Side-chain substitutions in a minibinder against a bacterial arylsulfatase regulatory protein

Target, arylsulfatase regulatory protein: MTRTEMLEIMKRLDARANGLLLTGASDIDLLGGMFDLMPDFKALLDSPYNGEIEANARRFPGLYRYGVMLSNVAEGIADGAIRVPR

Starting binder: SSDGLLRLYLVAAWKAKGASPEEKAEAVVYLARRYADAFGYDPRTKRRAIRRIRRYLGEGPEDPEEVAEEVLRILAEEMREQEAA

The predicted pose of the binder on its target:
Amino acid sequence: MTRTEMLEIMKRLDARANGLLLTGASDIDLLGGMFDLMPDFKALLDSPYNGEIEANARRFPGLYRYGVMLSNVAEGIADGAIRVPR
Amino acid sequence: SSDGLLRLYLVAAWKAKGASPEEKAEAVVYLARRYADAFGYDPRTKRRAIRRIRRYLGEGPEDPEEVAEEVLRILAEEMREQEAA
């Protein structure tokens, strides 16, 4: 993976995350969207550039926000406030 | 890590307050299915992975962290078998 390819993956992830956030996605839709994004996340995290993800958070704010919201969904599942679909 | 979010959700599902054992198992199975779909498990591999996961959950494991690790291990083993075939 090149640095240009890494940045294109981050741009794609940010665009997808912003789309989910703009549609007023429910907590369960955010979870579903996570699985759609997961292969790109894996490619990025397995790359030599994985340490640059947070350094680029200002450039890709939708991706950062999405990660925060996913953590909140996990807490809601544990607390019983959010039910996982069948 | 790339599996860290799935691990987090598996732990959350298994310890969900107010959920019956059956509801917890179905939540774990849902998460495993979605993971398998996202990573291109073929239908036979996915069915086998889910069967193994259900069998394990039916044994009544108590520790959510151990549950999450075993589910991830099953998924990883099945993908390695698919890739080797």
């Amino acid at each position: 993976m090149t640095r240009t390819e890494m940045l294109e993956i981050m741009k794609r992830l940010d665009a997808r995350a912003n789309g989910l956030l703009l549609t007023g996605a429910s907590d369960i839709d955010l979870l579903g969207g996570m699985f759609d994004l997961m292969p790109d996340f894996k490619a990025l995290l397995d790359s030599p550039y994985n340490g640059e993800i947070e350094a680029n958070a200002r450039r890709f704010p939708g991706l950062y926000r999405y990660g925060v919201m996913l953590s909140n969904v996990a807490e809601g599942i544990a607390d019983g406030a959010i039910r996982v679909p069948r | 890590s790339s599996d860290g979010l799935l691990r987090l959700y598996l732990v959350a599902a298994w310890k969900a307050k107010g959920a019956s054992p059956e509801e917890k198992a179905e939540a774990v199975v849902y998460l495993a299915r979605r993971y398998a779909d996202a990573f291109g498990y073929d239908p036979r591999t996915k069915r086998r992975a889910i069967r193994r996961i259900r069998r394990y959950l039916g044994e009544g494991p108590e520790d959510p962290e151990e549950v999450a690790e075993e589910v991830l291990r099953i998924l990883a083993e099945e993908m390695r078998e698919q890739e080797a075939a």

All structures, and all gains, losses and neutral effects, were computed estimates and not measurements.

1. The first mutant carried Y9R in the binder's first helix. Y9 lay against target L31, M34, V73, A74 and I77 and hydrogen-bonded to the backbone of target L70. The substitution was predicted to weaken binding greatly. No reliable complex emerged, probably because a flexible, charged arginine could not replace an aromatic ring in this nonpolar patch.

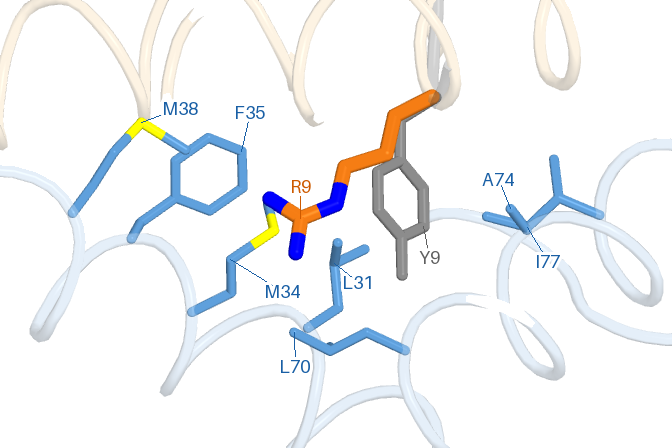
Y9R overlaid on the earlier pose near target L31, M34, L70 and I77, with the old side chain gray, the new one orange and target residues blue. The close-ups each come from a single predicted structure, whose polar contacts are dashed; only those that persist from model to model count as bonds in the text.

2. L5F and A16F came together. L5, in the first helix, touched target M34, while A16, in the following loop, grazed target I77 and A78. Judged against the running best, still the starting design, the pair conferred much poorer predicted binding. The binder could not be placed with confidence. Crowding by either larger side chain may have been responsible.

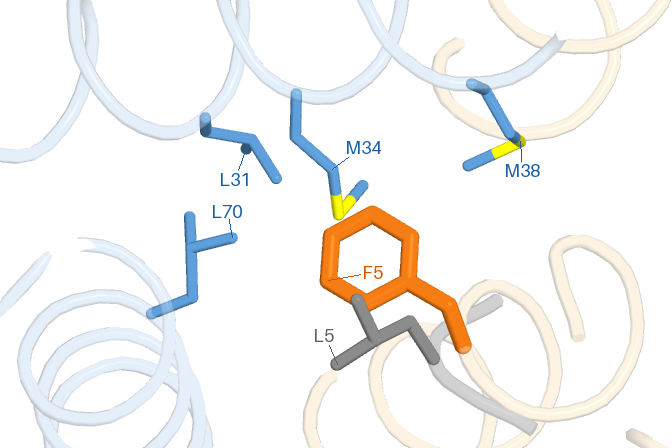
L5F overlaid on the earlier pose, with target L31, M34, M38 and L70.

3. K17Y replaced a loop lysine that touched target D79 and shared a backbone-to-backbone hydrogen bond with target A78. It made for a far worse binder in the prediction, and the docking became uncertain. Tyrosine has the same backbone groups, so the trouble may have been its bulk or the loss of positive charge beside the target's aspartate.

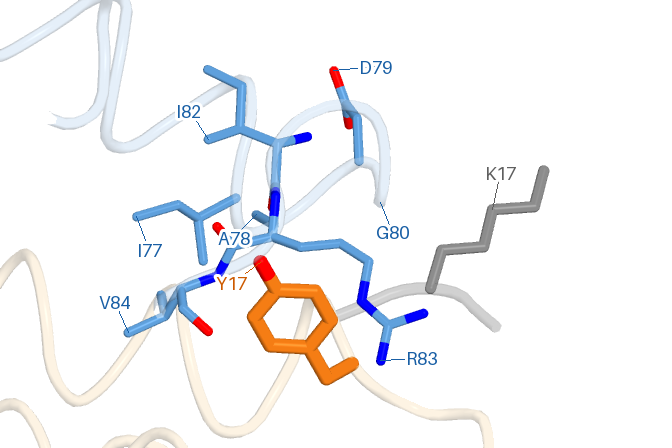
K17Y overlaid on the earlier pose, with target A78, D79 and G80.

4. Y30F removed the hydroxyl from a second-helix ring resting on target V84 and P85. As modeled, it appeared to impair binding severely, leaving no dependable pose. The contacts did not explain this, since Y30 had shown no hydrogen bond to the target.

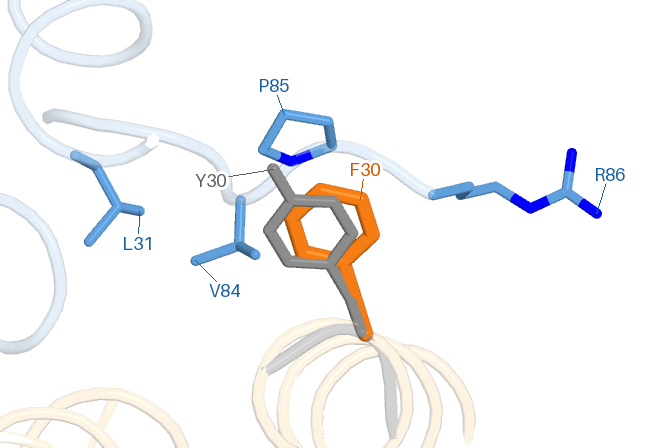
Y30F overlaid on the earlier pose, with target L31, V84, P85 and R86.

5. A16Q was paired with E26D. A16 only brushed target I77 and A78, and E26, in the second helix, had no stable target contact. Given both, the mutant was expected to surpass the running best, and it was carried forward. Q16 hydrogen-bonded to target R83, binder S2 bonded to target K42 and D46, and binder L5 reached target F41. Binder K15 and A27 lost contact with target A78 and V84, respectively. Glutamine's longer polar reach may have helped, but neither substitution was tested alone.

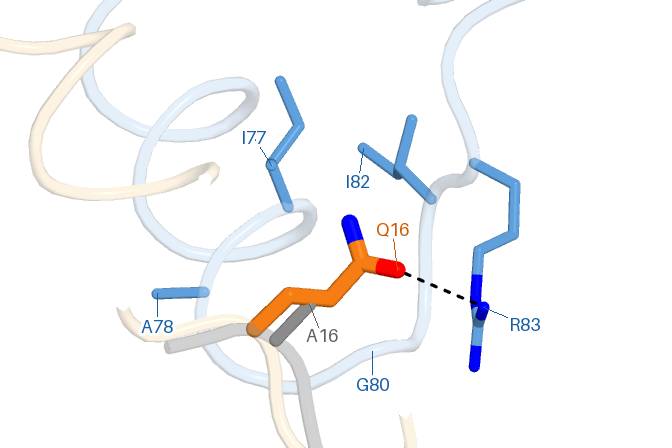
A16Q beside target I77, A78 and R83.

6. Y30L put a branched aliphatic side chain in place of the ring on target V84 and P85. It sharply weakened computed binding. L30 kept both partners and added target R86, while binder A27 and L31 met target V84, so the contacts did not account for the loss. Together with Y30F, this suggested a need for the whole tyrosine, hydroxyl included.

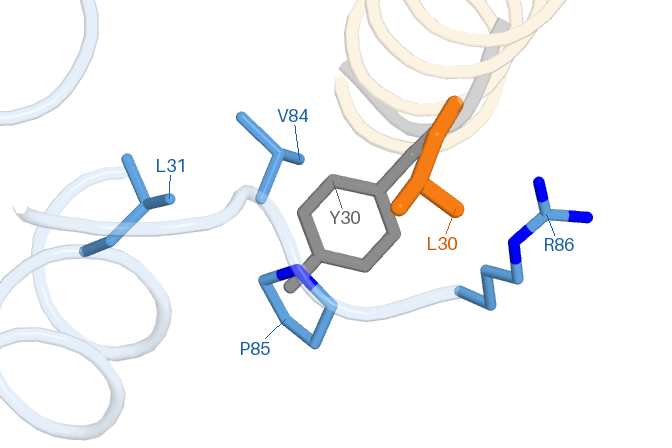
Y30L beside target V84, P85 and R86.

7. Y9V and A12V altered the first helix. Y9 filled the patch around target L31, M34, L70 and I77, and A12 sat against target A74, I77 and A78. Relative to the running best, the pair conferred greatly diminished predicted binding, with no trustworthy complex. Valine was plausibly too short at position 9 or too bulky at 12, and it also suits helices poorly.

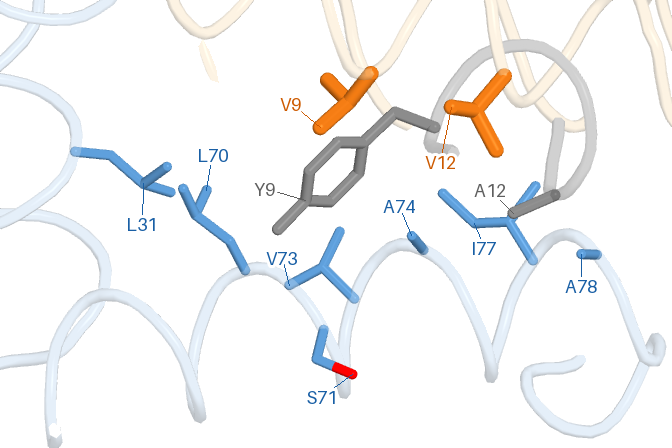
Y9V and A12V with target L31, L70, A74, I77 and A78.

8. D3Y replaced an aspartate in the binder's opening loop that formed a salt bridge with target K42. It made for a worse binder in the model. Y3 found no lasting partner, and binder S2 lost its hydrogen bonds to target K42 and D46. The charge pair had probably helped hold this loop in place.

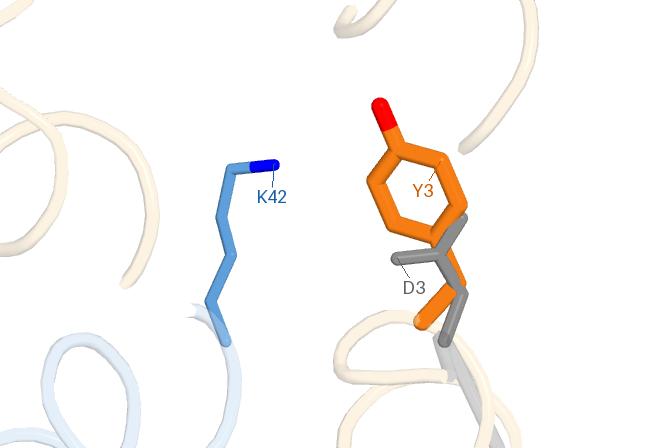
D3Y beside target K42.

9. S2G removed the loop side chain from a residue that hydrogen-bonded to target K42 and D46 and leaned on the latter. When modeled, it appeared to enhance binding, and it joined A16Q and E26D in the running best. G2 bonded to target D46 through its backbone, while binder Y9 lost its packing against target L70 but kept the hydrogen bond. Glycine's small size and flexibility may have let the loop settle more comfortably.

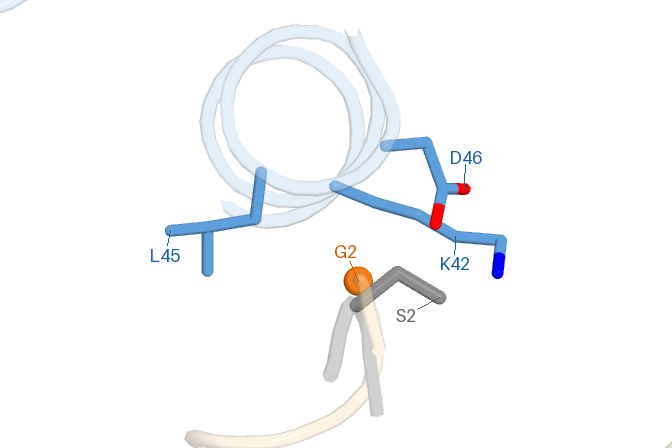
S2G with target K42, L45 and D46.

10. F39D introduced an acid where a second-helix ring covered target M38, P39 and K42. The mutant was expected to fall short of the running best. D39 formed a salt bridge with target K42, and binder Y35 hydrogen-bonded to the same lysine. These polar links apparently did not repay the lost nonpolar packing.

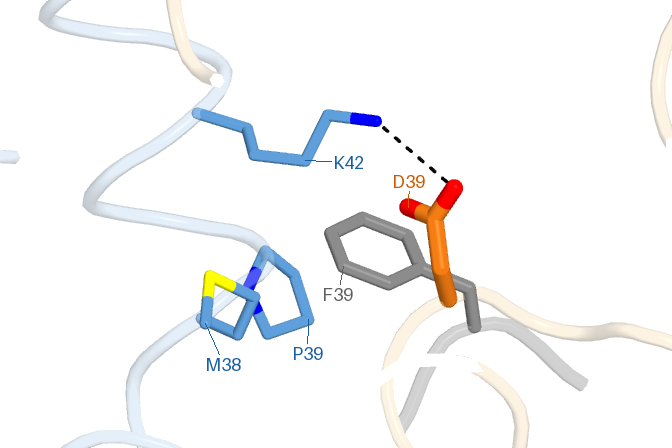
F39D with target M38, P39 and K42.

11. R34W replaced a second-helix arginine lying against target F35. Predicted binding went down steeply. W34 touched target L31, G32 and F35, and binder Y9 regained its packing against target L70, so lost packing was no explanation. The positive charge may have mattered, since R34 had paired with target D36 in the starting design.

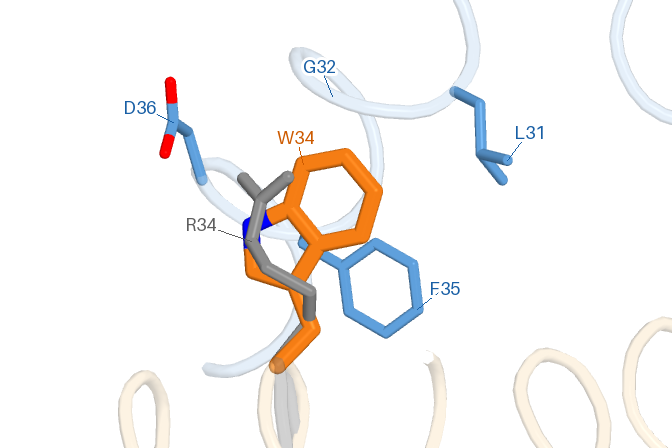
R34W with target L31, G32, F35 and D36.

12. L8V and A27S changed both helices. L8 rested on target A74, and A27 skimmed target V84. The pair left computed binding about the same and was not kept. V8 and S27 met those partners only lightly, binder R34 gained a salt bridge with target D36, and binder Y9 lost target I77. Either both positions were fairly tolerant or opposing effects cancelled.

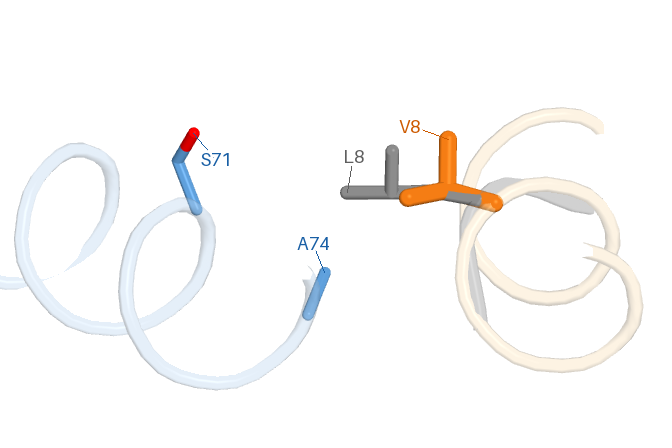
L8V beside target S71 and A74.

13. Y35F took the hydroxyl from a second-helix tyrosine in contact with target M38. Judged against the running best, it conferred diminished predicted binding. The new ring still met that methionine, so the contacts left the apparent value of the hydroxyl unexplained.

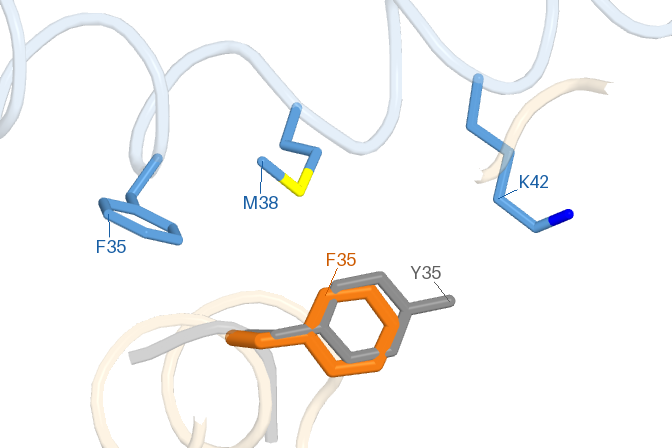
Binder Y35F with target F35, M38 and K42.

14. A13P came with F39A. A13, in the first helix, grazed target I77, and F39 covered target M38, P39 and K42. The pair made for a far worse predicted binder with no reliable placement. Proline probably disturbed the helix, and alanine gave up the ring as F39D had, but their shares could not be separated.

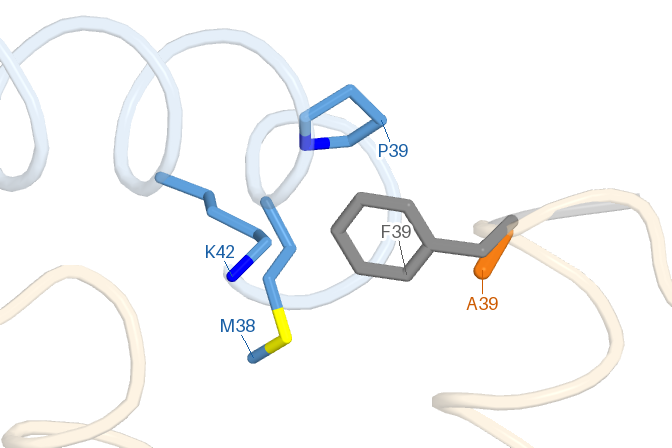
F39A overlaid on the earlier pose, with target M38, P39 and K42.

15. L5T put a smaller, more polar residue where leucine met target M34 and F41. In the model it appeared to impair binding. T5 touched target M38 and L70 instead. Binder Y9 traded target M34 and its hydrogen bond to target L70 for packing against target F35 and L70. Binder D3 lost its salt bridge, although binder Q16 gained a bond to the backbone of target I77. Leucine had likely helped seat the first helix.

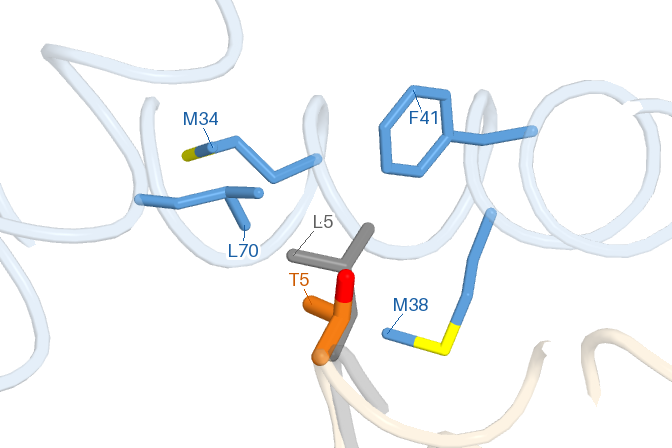
L5T with target M34, M38, F41 and L70.

16. G2Q added a long side chain to the residue whose backbone bonded to target D46. The mutant was expected to fall far short of the running best. Q2 held no steady contact, and binder D3 lost its salt bridge with target K42, while binder Q16 gained packing against target R83 and binder L31 against target L31. The order of glycine, then serine, then glutamine suggested that smaller was better here.

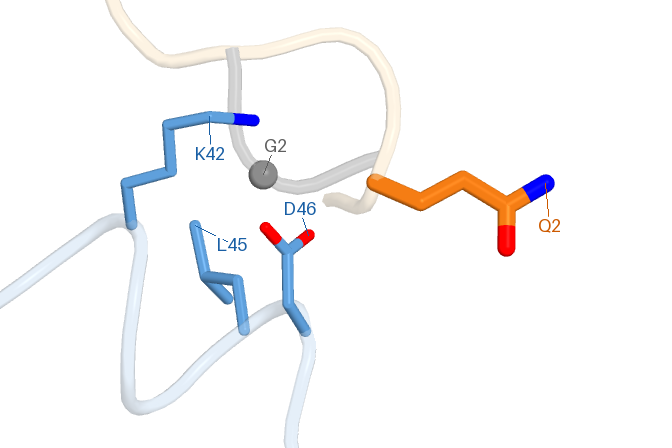
G2Q with target K42, L45 and D46.

17. L5E was combined with E23S. L5 lay against target M34 and F41, and E23, in the second helix, formed a salt bridge with target R83. Computed binding dropped sharply. The binder shifted, leaving E5 just brushing target I82 and S23 target P39, and binder D3 lost its salt bridge. A charge in a nonpolar site, the missing acid at position 23, or both could have displaced it.

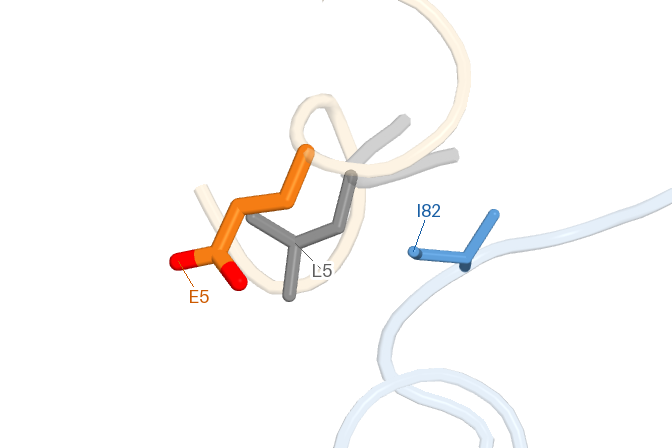
L5E near target I82, with the old binder overlaid on the new pose.

18. G2Q was paired with Y30A, altering the glycine bonded to target D46 and the ring on target V84 and P85. The pair was predicted to weaken binding greatly. Q2 touched target K42, and A30 scarcely reached the ring's former partners. Binder L31 met target V84, and binder R34 lay against target P85 and bonded to its backbone. Both substitutions may have hurt, given the results for G2Q alone and for the other replacements of Y30.

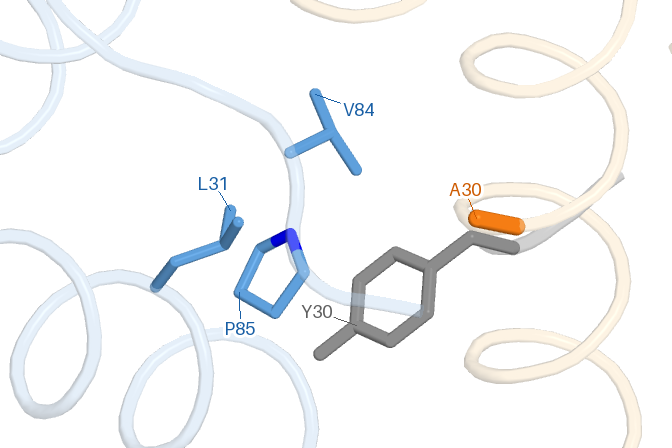
Y30A with target L31, V84 and P85.

The best design overall was mutant 9, carrying S2G, A16Q and E26D. It was predicted to bind far better than the start, and its interface was modeled with confidence.

Final binder: SGDGLLRLYLVAAWKQKGASPEEKADAVVYLARRYADAFGYDPRTKRRAIRRIRRYLGEGPEDPEEVAEEVLRILAEEMREQEAA

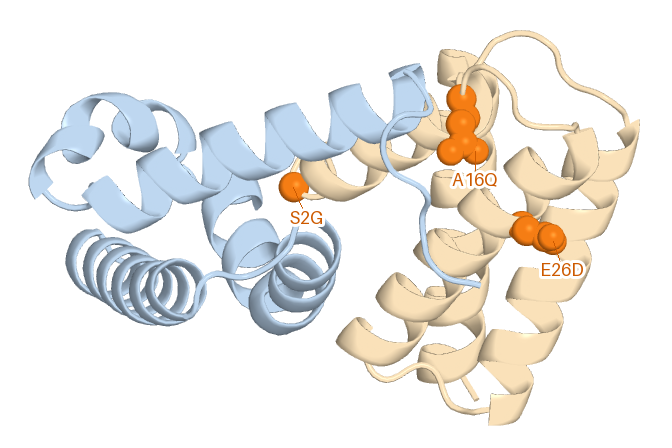
The final complex, with the target pale blue, the binder pale orange and side chains that differ from the start as orange spheres.

The predictions favored a largely nonpolar binder face against the target's helices. In the first helix, that meant tyrosine at 9, packed among target L31, M34, V73, A74 and I77 and bonded to the target L70 backbone, and leucine at 5 against target M34 and F41. Binder L8 and A12 lay alongside on target A74, though neither was varied alone. In the second helix, the predictions favored phenylalanine at 39 over target M38, P39 and K42, arginine at 34 on target F35, tyrosine at 35 on target M38, and tyrosine at 30 on target V84 and P85.

Around this face, they favored glycine at 2 near target D46 and aspartate at 3 opposite target K42. Lysine at 17 by target A78 and D79 also appeared worth keeping, as did, less certainly, glutamate at 23 opposite target R83. Binder Q16 and D26 were supported only as a pair, and neither held a steady target contact in the final model. The changes to avoid, by these predictions, were polar or charged residues in the nonpolar sites at 5, 9 and 39, a long side chain at 2, aromatic replacements at 3, 17 and 34, and removal of the tyrosine hydroxyl at 30 or 35.